The target is an archaeal elongation factor 1-beta, with this sequence: MSEVIISFRIMPESTDTDMEKLRERAETIISKAGEIGKVEIQPVAFGLKAIIIHAVMDESKGSPDNVEEELNQLEEVNRAEIIDVRRTVDI

The starting binder is an antibody Fv: VH: QVQLVQSGAEVKKPGSSVKVSCKVSGGSFSSSYINWVRQAPGQGLEWMGRIAVGSGNTNYAQKFQGRVTITADESTSTAYMELSSLRSEDTAVYYCARKKSGSKEEIWGQGTMVTVSS VL: DIQMTQSPSSLSASVGDRVTITCQASQDVFHSLNWYQHKPGKAPNLLISDADYLQTGVPSRFSGSGSGTHFTFTISSLQPEDIATYYCQHLDYNKIRTFGQGTKLEIK

The two are predicted to dock like this:
């Protein structure tokens, strides 16, 4: 069984970040490696919000770490990181 | 409609500092990323650093770490690049470039010639 | 430490020619590769972002392609006003921008 659910947390550079455009760019990057499941906006502090994207990825075909690195190459991203990894059989 | 206007040309002595200004008009300053790029005579483009105006966060090229300081003044919509301990090889045209969050467009200033000579 | 190497360093071509410039990254840069045009006496001008996204107002004769470590910039039919130096440029995850060494294009 090679499918996993990867959860990415994307922290924007500032409260002035265009969150809708950031979400669109992040979904485009992740969609190259997997299928987008759920997208959440999570308040963090002082008006700052994070984007949480849950995706199904083929463990044998993609590198979640490469997706994380590409997300971090976005100028509007302060930090993108994998916050959860679960096998589909564990659900 | 966004315009970036830089301060005028400067002649400096070795060991001194220069501070180049970059005023942004016609767009939101707080959502801007301001990059500084230079070109010395006969050389290619060289990135120096950037500021994310909204957070105040800066990133600098390793080569300039410790000599460059990039700042932003939201009240005047102006970014600054200060380069210290000037050498003759710092003679160059210095550009600022602005990108707005969520935009793929990039607008450049006209450039500022800085000449470092004895 | 990512290096961007362009080929060729310079070239001459005739009006109407198809011109191809390549950029090779020392590491996988995914799609984070831009192309700039720089004419003497003017500011640099972003032509293509994210490997293949043509900027607004840029003529359709310009195009880009590639991903990973190998990227191509193409002018389908060279015009006299395309005389410039062309740069590829990468933005990494630490927000460091790196330019290639440039390709000087002249009309023969």
């Amino acid at each position: 069984m090679s499918e996993v659910i990867i959860s990415f947390r994307i922290m924007p550079e500032s409260t002035d970040t265009d969150m809708e455009k950031l979400r669109e760019r992040a979904e485009t990057i992740i969609s190259k490696a997997g299928e987008i499941g759920k997208v959440e906006i999570q308040p963090v502090a002082f008006g700052l919000k994070a984007i949480i994207i849950h995706a199904v990825m083929d463990e044998s075909k993609g590198s979640p770490d490469n997706v994380e690195e590409e997300l971090n190459q976005l100028e509007e991203v302060n930090r993108a990181e994998i916050i959860d990894v679960r096998r589909t059989v564990d659900i | 409609q966004v315009q970036l206007v830089q301060s005028g040309a400067e002649v400096k002595k070795p060991g001194s500092s220069v501070k180049v200004s970059c005023k942004v008009s016609g767009g939101s300053f707080s959502s801007s990323y301001i990059n500084w790029v230079r070109q010395a005579p006969g050389q290619g483009l060289e990135w120096m650093g950037r500021i994310a105006v909204g957070s105040g966060n800066t990133n600098y090229a390793q080569k300039f770490q410790g000599r460059v300081t990039i700042t932003a003044d939201e009240s005047t919509s102006t970014a600054y690049m200060e380069l210290s301990s000037l050498r003759s090889e710092d003679t160059a045209v210095y550009y600022c470039a602005r990108k707005k969050s969520g935009s793929k467009e990039e607008i450049w200033g006209q450039g500022t010639m800085v000449t470092v000579s004895s | 430490d990512i290096q961007m190497t362009q080929s060729p360093s310079s070239l001459s071509a005739s009006v109407g020619d198809r011109v191809t410039i390549t950029c090779q990254a020392s590491q996988d840069v995914f799609h984070s590769l831009n192309w700039y045009q720089h004419k003497p006496g003017k500011a640099p001008n972003l032509l293509i972002s994210d490997a293949d996204y043509l900027q607004t107002g840029v003529p359709s004769r310009f195009s880009g392609s590639g991903s990973g470590t190998h990227f191509t910039f193409t002018i389908s039919s060279l015009q006299p006003e395309d005389i410039a130096t062309y740069y590829c440029q990468h933005l990494d995850y630490n927000k460091i921008r790196t330019f290639g060494q440039g390709t000087k294009l002249e009309i023969k």

The site spans the target's loop residues E13, S14, D16 to D18 and L74 to V77, helical residues K21, R25, K32, N66, E69, E70, N72 and Q73, and strand residue N78. Binder residues are marked VH or VL, unmarked residues belong to the target, and numbering runs sequentially along each chain. All structures and binding outcomes here are computed, not measured.

The starting design is our first lead. Its VH Y33 in CDR-H1 rests against E13, E75 and E76, VH S101 in CDR-H3 hydrogen-bonds to the D18 backbone, and VL D50 in CDR-L2 forms a salt bridge with R25. Is combining VH Y33L, VH S101K and VL D50S neutral for predicted binding? No, it is highly detrimental. The candidate has no reliable pose, so its contacts are unknown. Losing both a broad ring and a charge pair may be responsible.

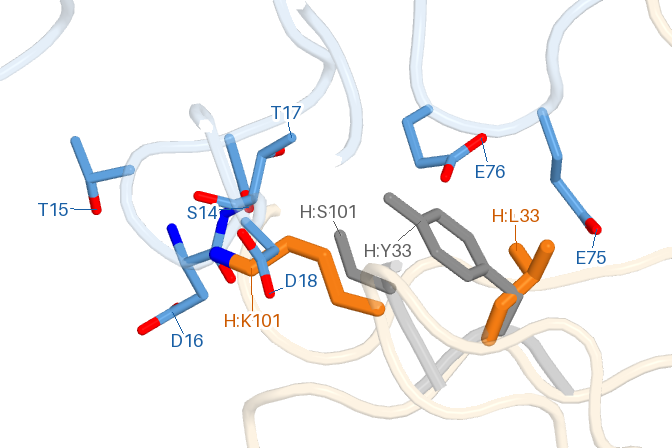
VH S101K and Y33L are laid onto the earlier pose near target D18, E75 and E76, with old side chains gray, new ones orange and target residues blue. Dashes in these pictures mark polar contacts in a single prediction; the text goes by what most predictions agree on, which may be fewer bonds.

VH R50 in CDR-H2 forms a salt bridge with E13. Is it true that VH R50K, with VH Y33W and S101G at the positions just described, would leave binding unaffected? No, predicted binding drops, and the pose is uncertain. Lysine keeps the charge and tryptophan keeps a ring, so shape may matter as well as chemical class.

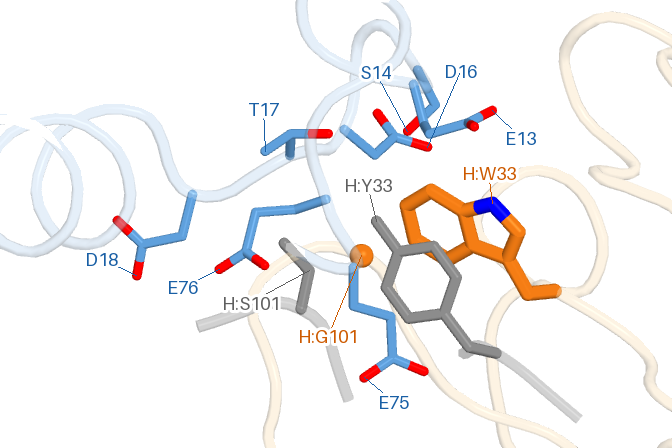
VH Y33W and S101G are shown with target E13, D18, E75 and E76.

VH S30 in CDR-H1 only grazes D16. Would VH S30G with VH R50L, which replaces that partner of E13, make a stronger or a weaker candidate? Much weaker, the prediction suggests, with no dependable pose. Leucine cannot pair with a carboxylate, making it the likelier culprit, although neither edit is tested alone.

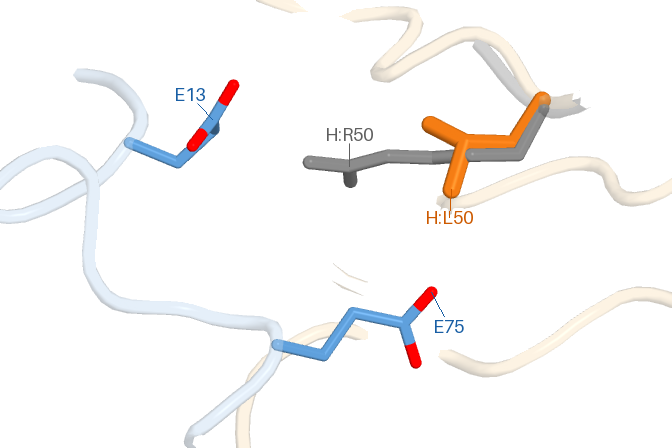
VH R50L is laid onto the earlier pose beside target E13 and E75.

VH Y33K puts a positive charge where the ring meets three glutamates, and VL D50W puts a ring where aspartate meets R25. Is the pair neutral in the model? No, it is very damaging, and no convincing complex emerges. Any attraction the lysine offers apparently cannot make up for the lost packing and salt bridge.

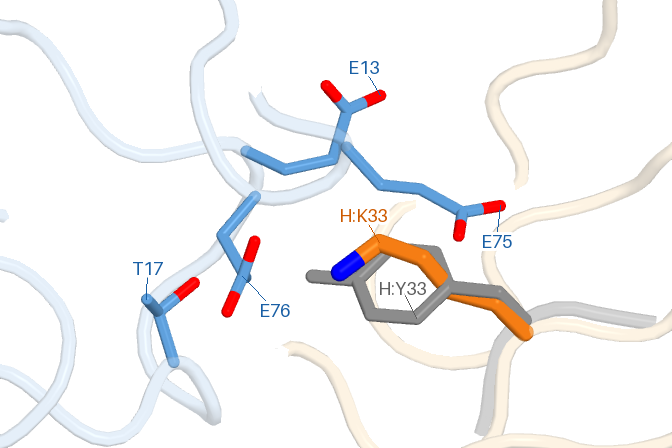
VH Y33K is laid onto the earlier pose among target E13, E75 and E76.

VL F30 in CDR-L1 lies against N66, E69, E70 and Q73, while VL H90 in CDR-L3 brushes Q73. Would VL F30M and H90Q leave binding unaffected, together with VL D50Q opposite R25? No, predicted binding falls sharply, and the placement is unreliable. Flexible methionine may cover the helix less well than a flat ring, and glutamine lacks aspartate's charge.

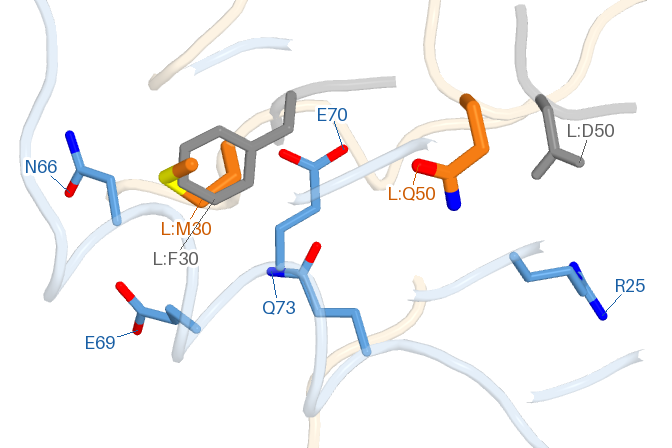
VL F30M and D50Q are shown with target R25, N66, E69, E70 and Q73.

VH N57 in CDR-H2 hydrogen-bonds to E13, and VL L91 in CDR-L3 packs against E75. Would VH N57E and VL L91R, plus VL D50Y at the R25 salt bridge, strengthen or weaken the candidate? It is predicted to be far weaker, without a trustworthy pose. The new glutamate may repel E13, and arginine may not fit the leucine's space.

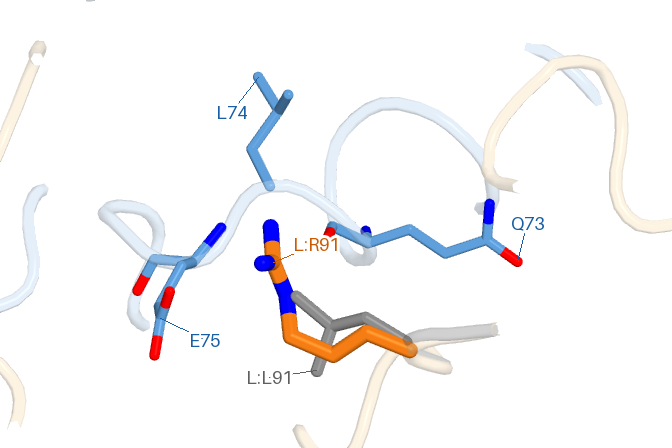
VL L91R is laid onto the earlier pose near target Q73, L74 and E75.

VL K95 in CDR-L3 hydrogen-bonds to the backbones of N72, L74 and V77 and leans on E75. VH S31 in CDR-H1 skims D16. Is it neutral to combine VL K95A and VH S31D with VH Y33D, amid the three glutamates? No, the modelled loss is large, and the pose is unresolved. Alanine cannot donate lysine's hydrogen bonds, and both aspartates probably face like charges.

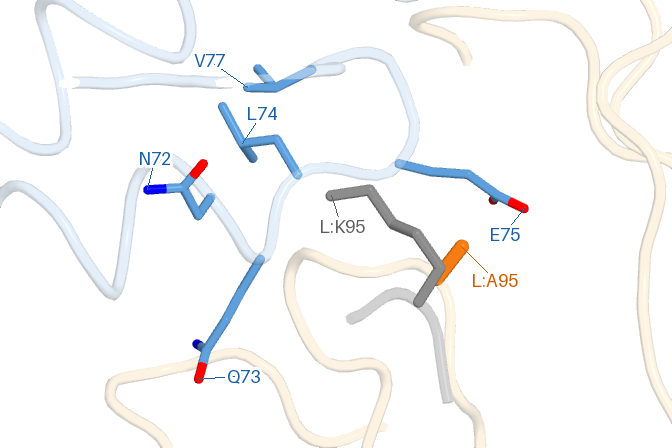
VL K95A is laid onto the earlier pose beside target N72, L74, E75 and V77.

VH S55 in CDR-H2 lightly touches E13 and S14. Is it true that binding would be unaffected by VH S55V along with VH Y33F and VL L91F, both at residues that contact E75? No, predicted binding drops steeply, with no credible pose. The tyrosine hydroxyl may matter, or the other two edits may crowd the interface, but there are no contacts to settle it.

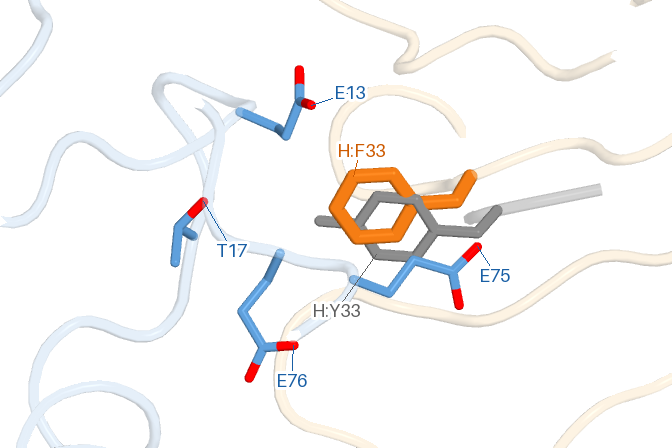
VH Y33F is shown with target E13, T17, E75 and E76.

VL S32 in CDR-L1 just reaches Q73, much as VH S30 does D16, while VH S101 bonds to the D18 backbone. Would VH S30R, VH S101D and VL S32R give a stronger or a weaker candidate? Stronger, by prediction, and it becomes the current lead.

VH R30 now forms a salt bridge with D16, and VH D101 keeps the backbone bond while packing on T17. VL R32 pairs with E70 and lies against Q73, though close to the like-charged R25. Elsewhere, VH K99 gains a salt bridge with E75 and VH G102 loses a backbone bond to E76. Long, positive side chains plausibly reach acids that serine could not, but the three edits share the credit.

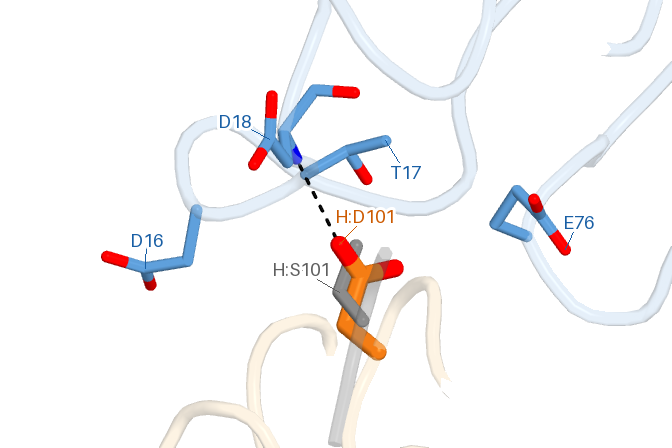
VH S101D is shown with target D16, T17, D18 and E76.

In this lead, VH G102 in CDR-H3 grazes K21 and R25, VL L91 packs on E75, and VL R97 in CDR-L3 forms a salt bridge with E75. Are VH G102D, VL L91Y and VL R97K neutral as far as predicted binding goes? No, they are strongly detrimental, leaving the pose in doubt. The loop may need glycine's flexibility, and this is the third larger replacement for VL L91 to appear in a losing candidate.

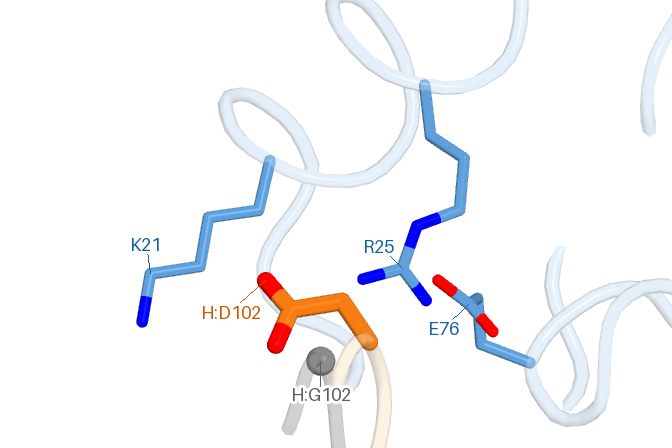
VH G102D is shown with target K21, R25 and E76.

VH A52 in CDR-H2 packs on E13, VH K99 in CDR-H3 pairs with E75 while sitting near R25, and VL F30 still covers the helix. Would VH A52L, VH K99R and VL F30D leave binding as it is? No, it is expected to fall greatly, and no firm pose is found. Aspartate would trade the ring's packing for repulsion from E69 and E70, and leucine may crowd E13.

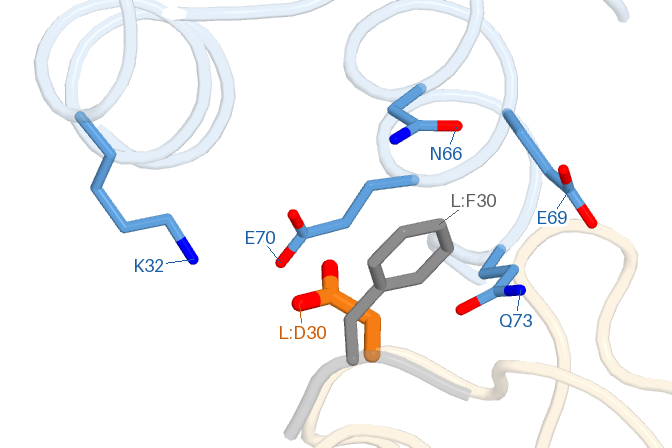
VL F30D is laid onto the earlier pose near target N66, E69, E70 and Q73.

VH G54 in CDR-H2 makes slight contact with S14 and D16, VH K100 in CDR-H3 has no lasting contact, and VL Y93 in CDR-L3 rests on E69 and N72. Would VH G54S, VH K100E and VL Y93R make the candidate stronger or weaker? Stronger, the model suggests, and these edits join the current lead.

VH S54 hydrogen-bonds to S14 and packs on D16. VL R93 preserves the tyrosine's packing and adds a salt bridge with E69. Both seem to supply a polar partner that was missing. VH E100 still has no steady contact, so any part it plays is unexplained.

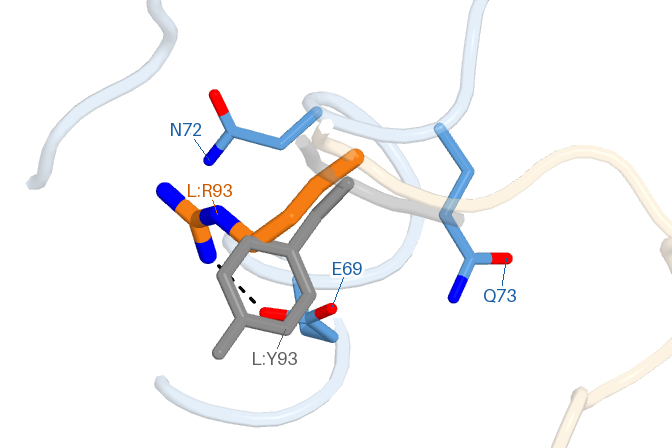
VL Y93R is shown with target E69, N72 and Q73.

VH S31 now has no consistent target contact, and VH N35 in CDR-H1, initially hydrogen-bonded to E75, only brushes it. Is VH S31R with VH N35H a neutral change? No, it is predicted to be beneficial, and this candidate takes over as the current lead.

VH R31 hydrogen-bonds to the D16 backbone, and VH H35 to E75, probably because both reach farther than their predecessors. VH S54 also gains a bond to D16 and VH K99 a salt bridge with E76, while VL R97 loses its bridge with E75.

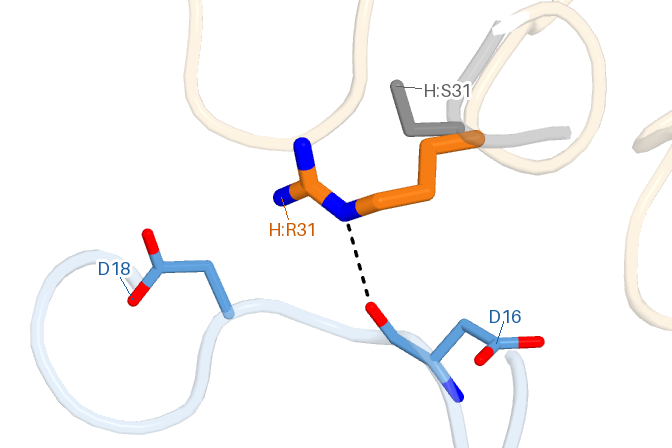
VH S31R is shown with target D16 and D18.

VH S54 now bonds to S14 and D16, VH D101 touches T17 and the D18 backbone near the like-charged E76, and VL R93 pairs with E69. Is it true that reverting them, through VH S54G, VH D101S and VL R93Y, would leave binding unaffected? No, predicted binding drops heavily.

VH G54 loses both hydrogen bonds, VH S101 keeps only the backbone bond, and VL Y93 packs on N72 alone. VH R31 gains a salt bridge with D18, but VH K99 loses its bridge with E76. The reverted residues evidently matter as a group.

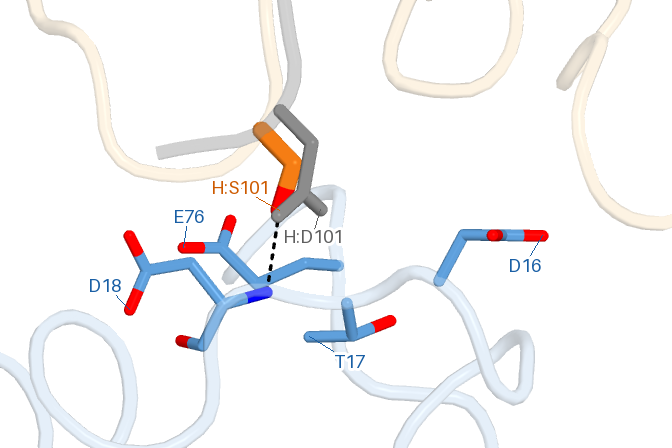
VH D101S is shown with target D16, T17, D18 and E76.

In the current lead, VH R50 forms salt bridges with both E13 and E75, and VH S55 hydrogen-bonds to E13. Would VH R50V with VH S55G be a stronger or a weaker candidate? Far weaker, according to the prediction.

VH V50 scarcely reaches E75, VH G55 has no stable contact, and VH Y33 stops packing on E13. The binder seems to lose much of its hold on E13, which fits the earlier losses involving lysine or leucine at VH 50.

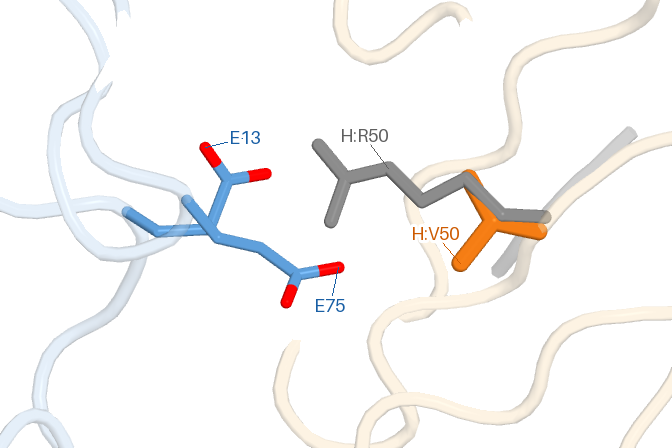
VH R50V is shown with target E13 and E75.

The best design therefore carries VH S30R, S31R, N35H, G54S, K100E and S101D, with VL S32R and Y93R. It is predicted to bind far better than the start, with a confidently modelled interface.

Its sequence is: VH: QVQLVQSGAEVKKPGSSVKVSCKVSGGSFRRSYIHWVRQAPGQGLEWMGRIAVSSGNTNYAQKFQGRVTITADESTSTAYMELSSLRSEDTAVYYCARKEDGSKEEIWGQGTMVTVSS VL: DIQMTQSPSSLSASVGDRVTITCQASQDVFHRLNWYQHKPGKAPNLLISDADYLQTGVPSRFSGSGSGTHFTFTISSLQPEDIATYYCQHLDRNKIRTFGQGTKLEIK

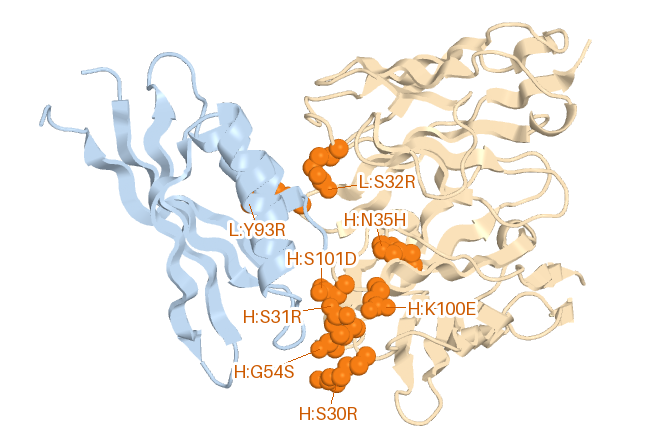
The final complex is shown with the target pale blue, the binder pale orange and side chains that differ from the start as orange spheres.

For this acidic site, the predictions favor positive charges and hydrogen-bond donors around retained packing residues. At E13, E75 and E76, they favor VH R50 and K99 for salt bridges, VH H35, S55 and N57 for hydrogen bonds, and VH Y33, VH A52 and VL L91 for packing. The loop from S14 to D18 suits arginines at VH 30 and 31, a small hydroxyl at VH 54 and a backbone-bonding aspartate at VH 101. Along the helix, they favor the ring of VL F30 and arginines at VL 32 and 93, with VL K95 holding the target backbone at N72, L74 and V77.

The predictions disfavor replacing VH Y33, VH R50 or VL D50, enlarging VL L91, and swapping in acids at VH 33, VH 57 or VL 30. Because edits always come in groups, each of these preferences remains an inference.